Client: An arginine on a helix of my target, 7,8-dihydroneopterin aldolase from Alteromonadaceae, sits among several residues of my nanobody.

The target is: MQQIFIEGLSVPTLIGVYDWERTQQTILIMDLLIDADLTQAMTSDDVNHTIDYAAVAECVKEIGAATSFELLEALSKAIVDALCARFPVQKLVLKIEKPGILPDAQKVGIQITHEVRA

The starting nanobody, numbered sequentially along the chain rather than by an antibody scheme, is: QGQLVESGGGLVQPGGSLRLSCADAGDGFSKDVNAWYRQAPGKERELVARIFVNGATQYADFVKGRFTISRDNAKSTLYLQMNSLKPEDTAMYYCARLPAYSPGLEYWGQGTRVTVSA

Predicted starting complex, target first:
């Protein structure tokens, strides 16, 4: 079992319940940790045998651009569903941070762990 | 281009077998994720089986070893071998192609009907 990660991915999206949030995009910061069997790619050196992290990043950014959810939970489900449909993920940890929304905290957000049964 | 045409559906008794085929005229067939989905009357469309670019497969829990997804890249054809069919497998079955490098694009066939009835 190997892991691919993307840290600090900037994802513009229309997100939140407040009126001012509904009129402009917020830039969310996302971390992804992807468990997958990459053993074949380790010996073949073939991109078709791995998970292309550039393609993963583009998928996430496209979902952010195409959606206007109110809740981080709904956005996270959409992202998890899309990634699991396109990449051979065994386990995915997705962390979404919403900067600057709570004055006494550095950041708030959600973290989702999704396991794909074998 | 990229037209998906399903075939192989029909009426079958419980315990019987069917093999579904999906022909794709596109040149990118081997570079995409291929999947079978089904939709029963009054229900949402649901995943049946998926085969990723690297050849890994994923099955819905209700399959329980009864169905096998495969593809022939030389013929650009996706297959679903369905054994031990049950009345609850009655549905319209759809072929799907999800390009790995074009986030958000999905291609769907028109469907083939499977009816499992005594």
């Amino acid at each position: 079992m190997q892991q691919i990660f993307i840290e600090g991915l900037s994802v513009p999206t229309l997100i939140g319940v407040y009126d001012w949030e509904r009129t402009q995009q917020t830039i969310l910061i996302m971390d992804l940790l992807i468990d997958a069997d990459l053993t074949q790619a380790m010996t073949s050196d073939d991109v078709n045998h791995t998970i292309d992290y550039a393609a993963v990043a583009e998928c996430v950014k496209e979902i952010g651009a195409a959606t206007s959810f109110e809740l981080l939970e709904a956005l996270s489900k959409a992202i998890v569903d899309a990634l699991c449909a396109r990449f051979p993920v065994q386990k995915l940890v997705l962390k979404i941070e919403k900067p600057g929304i709570l004055p006494d905290a550095q950041k708030v957000g959600i973290q989702i762990t999704h396991e794909v049964r074998a | 281009q990229g037209q998906l045409v399903e075939s192989g559906g029909g009426l079958v008794q419980p315990g019987g077998s069917l093999r579904l085929s999906c022909a794709d005229a596109g040149d990118g067939f081997s570079k995409d994720v291929n999947a079978w989905y089904r939709q029963a009357p009054g229900k949402e469309r649901e995943l049946v089986a998926r085969i990723f670019v690297n050849g890994a497969t994923q099955y819905a829990d209700f399959v329980k070893g009864r169905f096998t997804i495969s593809r022939d890249n030389a013929k650009s054809t996706l297959y679903l071998q369905m054994n031990s069919l049950k009345p609850e497998d009655t549905a319209m079955y759809y072929c799907a192609r999800l390009p790995a490098y074009s986030p958000g694009l999905e291609y769907w066939g028109q469907g083939t009907r499977v009816t499992v009835s005594a």

Consultant: That arginine is the target's R86, and CDR1, CDR2 and CDR3 all reach it. Every structure and change in binding here comes from computation, not measurement. Each variant carries swaps in the nanobody and is compared with the template, the best design so far.

Client: Take R50K with V53L, in CDR2. R50 rests on the target's A85 and hydrogen bonds to its backbone, while V53 touches the target's N48.

Consultant: Computed binding goes down sharply, and no reliable pose emerges. Lysine may miss arginine's hydrogen bond, or leucine may fit badly, but the effects can't be separated.

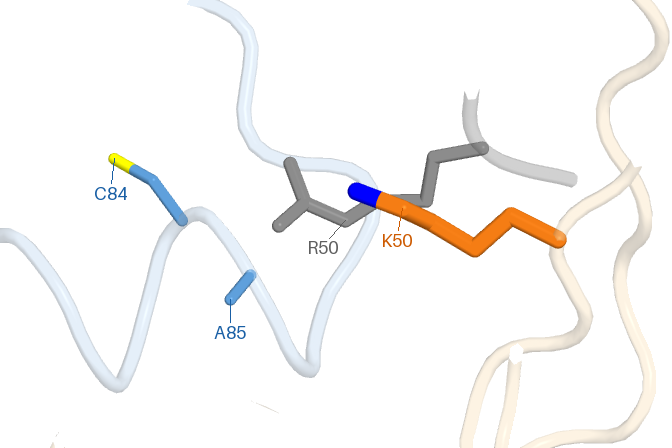
R50K is shown near C84 and A85, with the old side chain gray, the new one orange and target residues blue. Here and below, any dashes link polar atoms that lie close in one sampled model; the text goes by what most predictions agree on, which may be fewer bonds.

Client: What about Q58W in CDR2, with G104E and E106Y in CDR3? Q58 grazes the target's C84 and V116, G104's backbone hydrogen bonds to target E62, and E106 forms a salt bridge with target R86.

Consultant: This is a far poorer predicted binder, with no dependable placement. It removes a charge partner for R86 and puts an acid near E62, either of which could hurt.

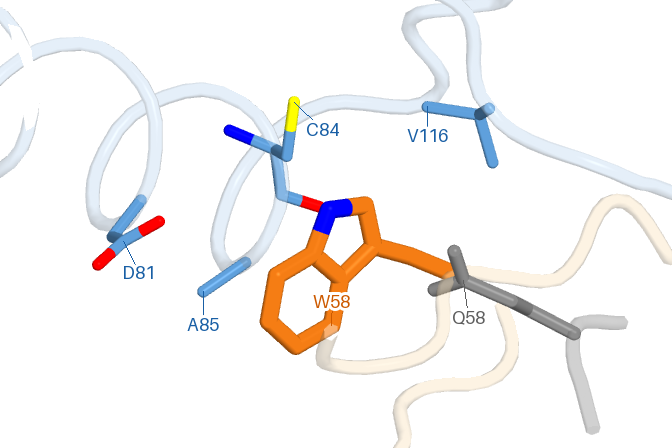
Q58W appears with target D81, C84, A85 and V116.

Client: And F52R with P103R? In CDR2, F52 lies against the target's R86, F87 and P88. In CDR3, P103 lies against target E58, C59 and E62.

Consultant: The pair is predicted to destabilize the complex severely. The new contacts are uncertain, but both swaps replace a ring with a long, charged chain, probably spoiling close packing.

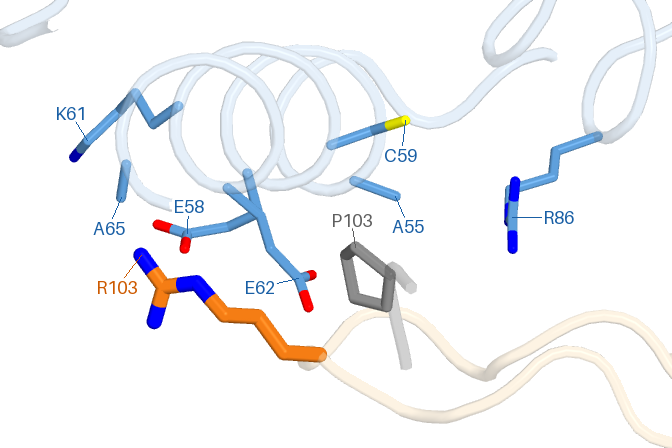
P103R is overlaid on the template's pose near target E58, C59 and E62.

Client: Suppose that phenylalanine changes through F52L, alongside L105Y. The backbone of L105, in CDR3, hydrogen bonds to the target's R86.

Consultant: That variant is expected to be a much weaker binder, and its pose is unresolved. Leucine may cover less of the target than the ring does, though the tyrosine could also be responsible.

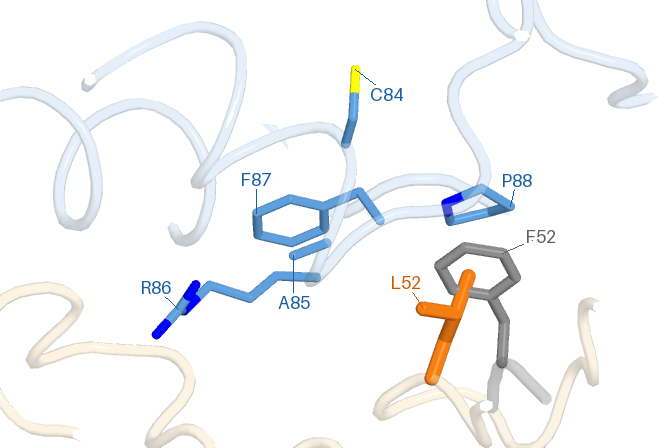
F52L is shown beside target R86, F87 and P88.

Client: What does L98T do alone? L98, in CDR3, leans on the target's R86.

Consultant: It is predicted to diminish binding greatly. There is no trustworthy structure, but threonine is plausibly too short and polar to cover the arginine's hydrocarbon stem.

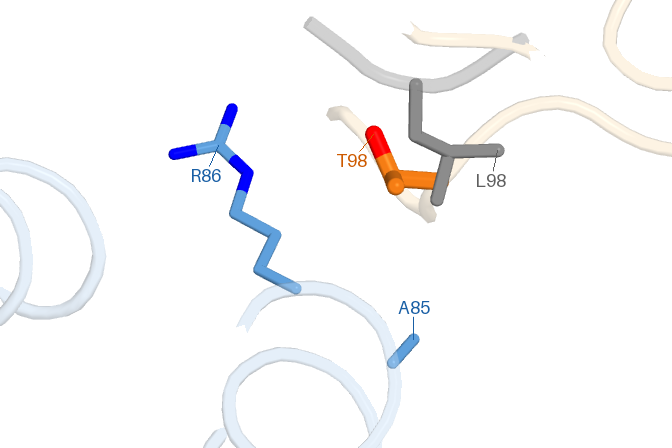
L98T is shown with target A85 and R86.

Client: And E106W, at the glutamate that pairs with the target's R86?

Consultant: Computed binding goes down, and the nanobody has no clear placement. Tryptophan can stack on arginine, but here that apparently fails to replace an opposite charge.

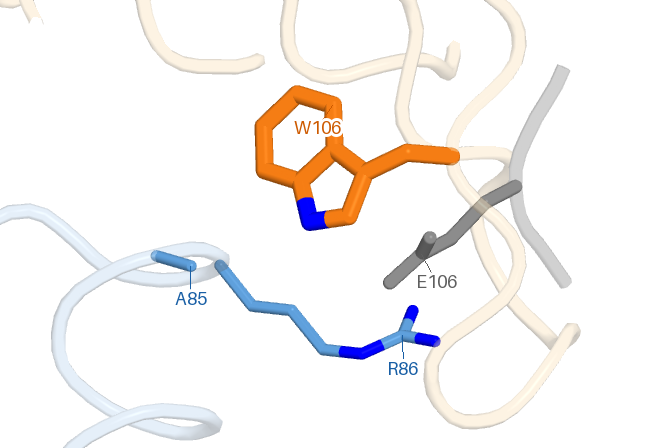
E106W appears near target A85 and R86.

Client: How about F52W with L98W? Both original side chains touch the target's R86.

Consultant: Together they make a much poorer predicted binder, without a credible pose. Two bulky rings might crowd the arginine, although neither swap is isolated.

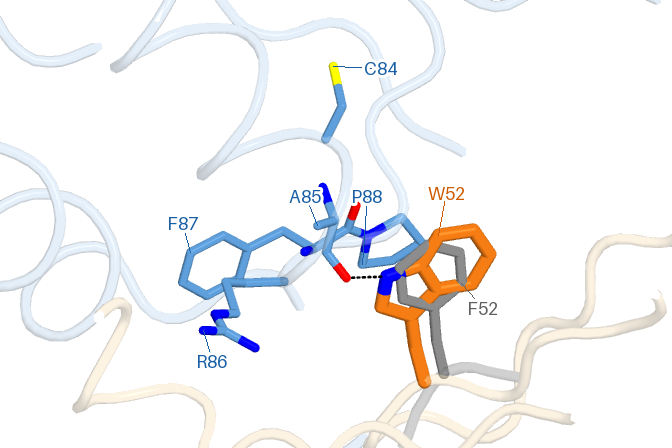
F52W is drawn with target R86, F87 and P88.

Client: Consider F52V, A56Y and Y101W. F52 covers the target's R86 to P88, A56 in CDR2 just brushes that proline, and Y101 in CDR3 rests on target D52 and A55.

Consultant: These are predicted to destabilize the complex greatly. With the geometry unsettled, lost packing from valine is as plausible as crowding from the larger rings.

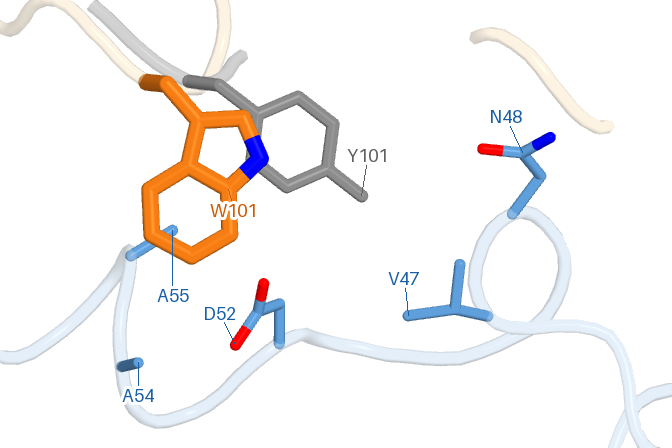
Y101W is laid onto the template's pose near target D52, A54 and A55.

Client: What of V33Q, V53L and N54F? V33 in CDR1 touches target R86, V53 touches target N48, and N54 in CDR2 skims target Q40, N48, H49 and P88.

Consultant: A far weaker binder is expected. All three side chains grow, but there is no reliable pose, so contacts can't explain the result.

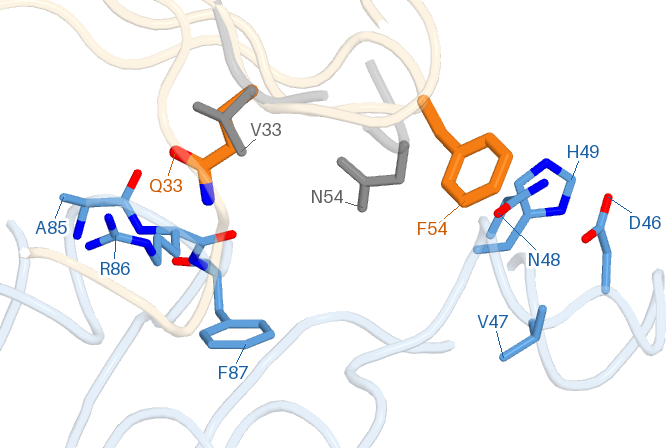
N54F and V33Q are overlaid on the template's pose near target N48, H49 and R86.

Client: And P103R by itself, where proline meets the target's E58, C59 and E62?

Consultant: Computed binding drops steeply, despite the nearby acids. No convincing arrangement emerges, and I infer that proline's compact shape or its hold on the loop matters more than added charge.

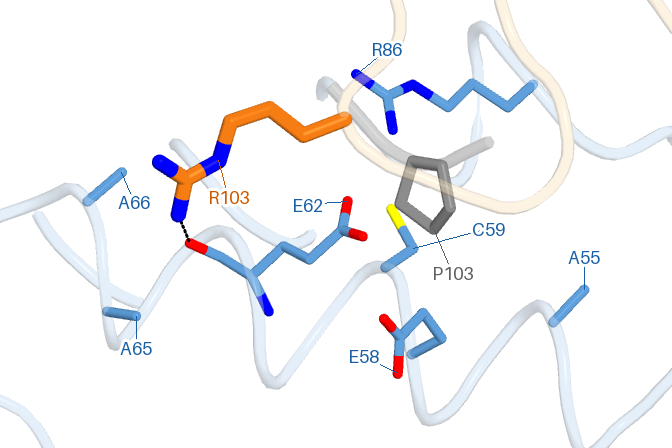
P103R is shown among target E58, C59, E62 and R86.

Client: What about A100V with Y101R, in CDR3? A100 hardly reaches the target's A55 and F87, while Y101 sits on target D52 and A55.

Consultant: This pair is predicted to boost binding, and it becomes the template. V100 packs against F87, and R101 keeps the A55 contact while forming salt bridges with target D52 and E58. The nanobody's framework D61 loses its salt bridge to target R117, and its G104 and L105 lose their backbone hydrogen bonds. Better packing and charge matching seem to outweigh those losses, though neither swap can claim the credit alone.

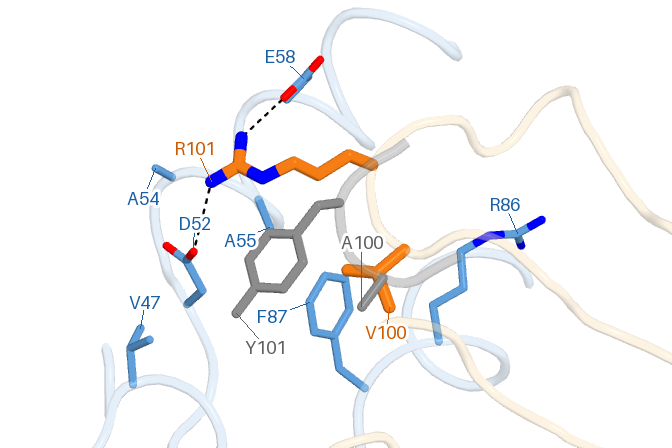
Y101R and A100V appear with target D52, A55, E58 and F87.

Client: On that template, take R50V, F52E and S102H. R50 touches target A85, F52 still covers target R86 to P88, and S102 in CDR3 grazes target E62 and R86.

Consultant: The set is predicted to diminish binding drastically, leaving the pose in doubt. One possible cause is glutamate's charge against the nonpolar F87 and P88 of the target.

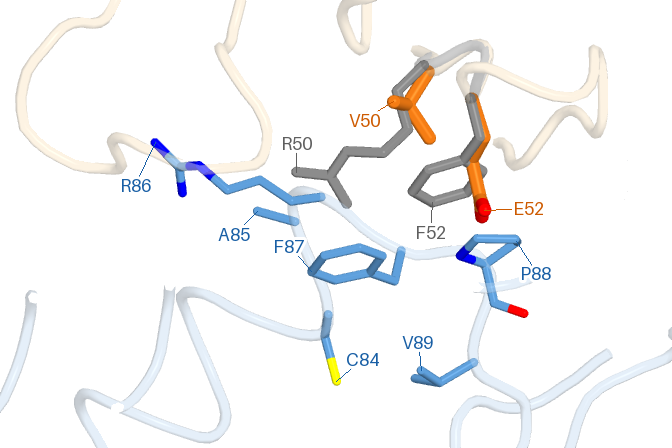
F52E and R50V are laid onto the template's pose near target A85, R86, F87 and P88.

Client: What if F52Y is the only swap on that patch?

Consultant: Computed binding is about unchanged, so the template keeps F52. Tyrosine preserves the packing and adds a hydrogen bond to the backbone of target C84, which perhaps only repays the cost of taking its hydroxyl out of water.

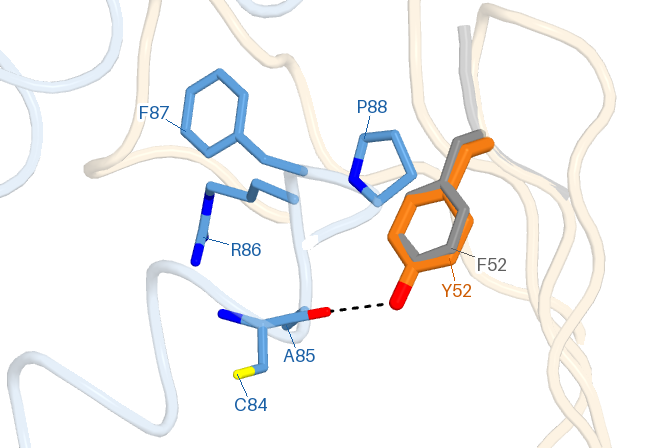
F52Y is shown with target C84, R86, F87 and P88.

Client: And R101K? That arginine bridges to the target's D52 and E58 and touches its A55.

Consultant: It is an equally good predicted binder, more or less, and R101 stays. Lysine retains the A55 contact without either salt bridge, suggesting that those particular bridges are dispensable and a nearby positive charge may suffice.

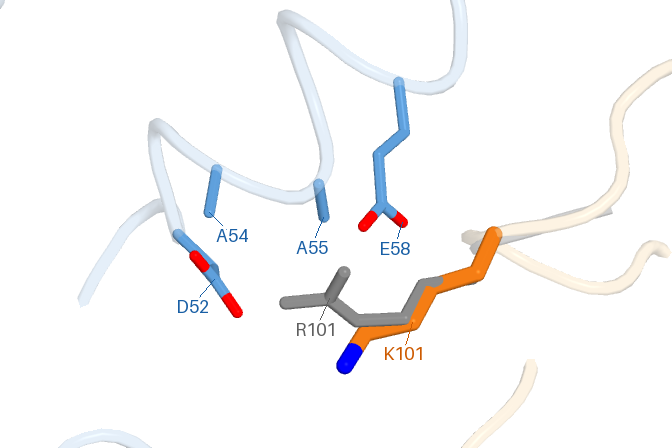
R101K appears beside target D52, A55 and E58.

Client: How does G104S fare? In this template, the CDR3 glycine has no steady contact with the target.

Consultant: It is predicted to stabilize the complex and is carried forward. S104 hydrogen bonds to target E62 through both backbone and side chain, and the nanobody's V100 gains contact with target R86. The small hydroxyl probably helps anchor the loop.

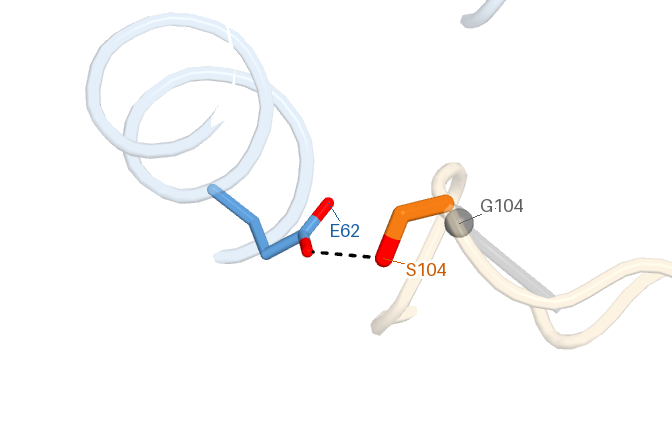
G104S is shown with target E62.

Client: Now take V33T, Q58N and V100L. V33 touches target R86, Q58 skims target C84 and V116, and V100 lies against target R86 and F87.

Consultant: This variant is expected to be a stronger binder and becomes the template. T33 keeps its packing and adds a hydrogen bond to R86's backbone, L100 meets the same partners as valine, and N58 remains peripheral. The nanobody's V53 and N54 settle against target N48 and P88 respectively, while its P103 loses packing against R86. The new bond or a fuller fit by leucine could explain the gain, but neither is isolated.

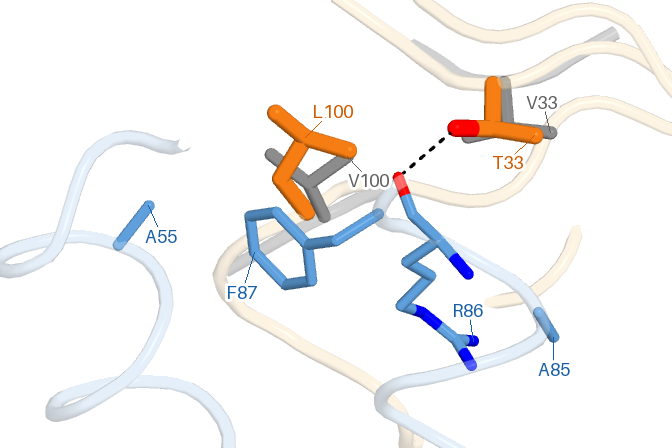
V100L and V33T are drawn with target A55, R86 and F87.

Client: What about L100P with R101K? L100 covers target R86 and F87, while R101 pairs with target D52 and E58 and leans on A55 and E58.

Consultant: Computed binding goes down a long way. P100 keeps only F87, K101 packs without salt bridges, and the nanobody's V53 leaves target N48. Since R101K made little difference earlier, proline is the likelier cause, perhaps through lost packing or a distorted loop.

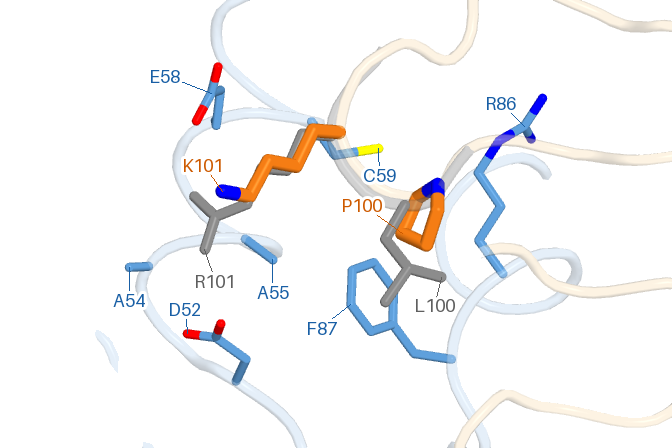
R101K and L100P appear with target D52, E58, R86 and F87.

Client: And L100F alone, replacing that leucine against the target's R86 and F87?

Consultant: It is predicted to destabilize the complex severely. F100 touches target A55 and F87 but leaves R86. The nanobody's R101 loses target D52 and A55, and its N54 loses target P88. The ring seems too bulky to fit without displacing its neighbors.

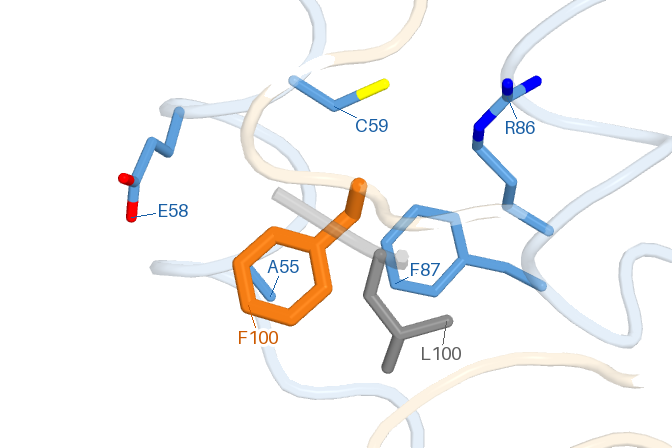
L100F is shown among target A55, R86 and F87.

Client: What happens with R101Y and P103E? R101 pairs with target D52 and E58. P103 rests on target C59, E62 and I63, and its backbone hydrogen bonds to target R86.

Consultant: The result is a far poorer predicted binder. Y101 hydrogen bonds to D52 and packs against it and A55, but E103 scarcely reaches E62. The nanobody also loses S104's bonds to E62 and E106's salt bridge to R86. Glutamate may be repelled by the acidic helix, although the tyrosine's share is unknown.

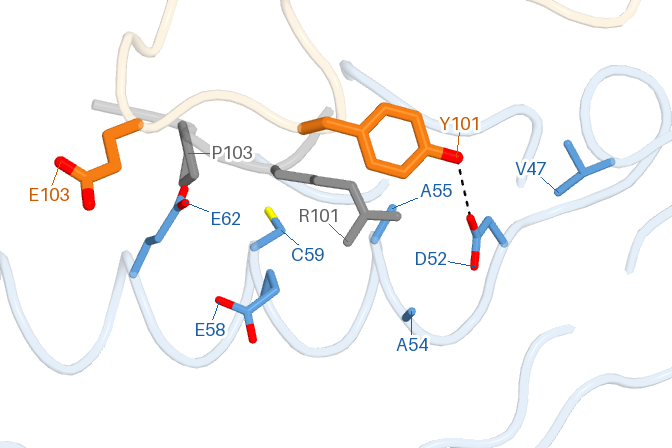
R101Y and P103E are drawn with target D52, A55, E58 and E62.

Client: Which design ranks best overall?

Consultant: The one carrying V33T, Q58N, A100L, Y101R and G104S, which is expected to be a much stronger binder than the start and has a confidently modelled interface.

Its sequence is: QGQLVESGGGLVQPGGSLRLSCADAGDGFSKDTNAWYRQAPGKERELVARIFVNGATNYADFVKGRFTISRDNAKSTLYLQMNSLKPEDTAMYYCARLPLRSPSLEYWGQGTRVTVSA

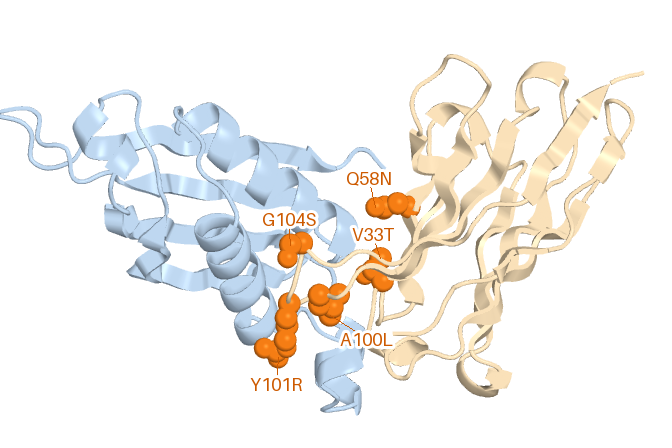
The whole complex shows the target in pale blue and the nanobody in pale orange, with side chains that differ from the start as orange spheres.

Client: So what does this target want from a binder?

Consultant: The predictions favor surrounding the target's R86 with nonpolar packing and polar partners. On the nanobody, that means leucines at 98 and 100, an acid at 106, and phenylalanine or tyrosine at 52, whose ring also covers target F87 and P88. The nanobody's T33 and the backbones of its P99 and P103 supply hydrogen bonds to the arginine, while its R50, V53 and N54 pack around the edge.

Along the target's acidic stretch of D52, E58 and E62, they favor arginine or lysine at nanobody position 101, proline at 103 and serine at 104. Single swaps argue against threonine at 98, phenylalanine at 100, arginine at 103 and tryptophan at 106. Proline at 100, glutamate at 103 and the other replacements tried at 52 also look unfavorable, though that evidence comes only from combined swaps.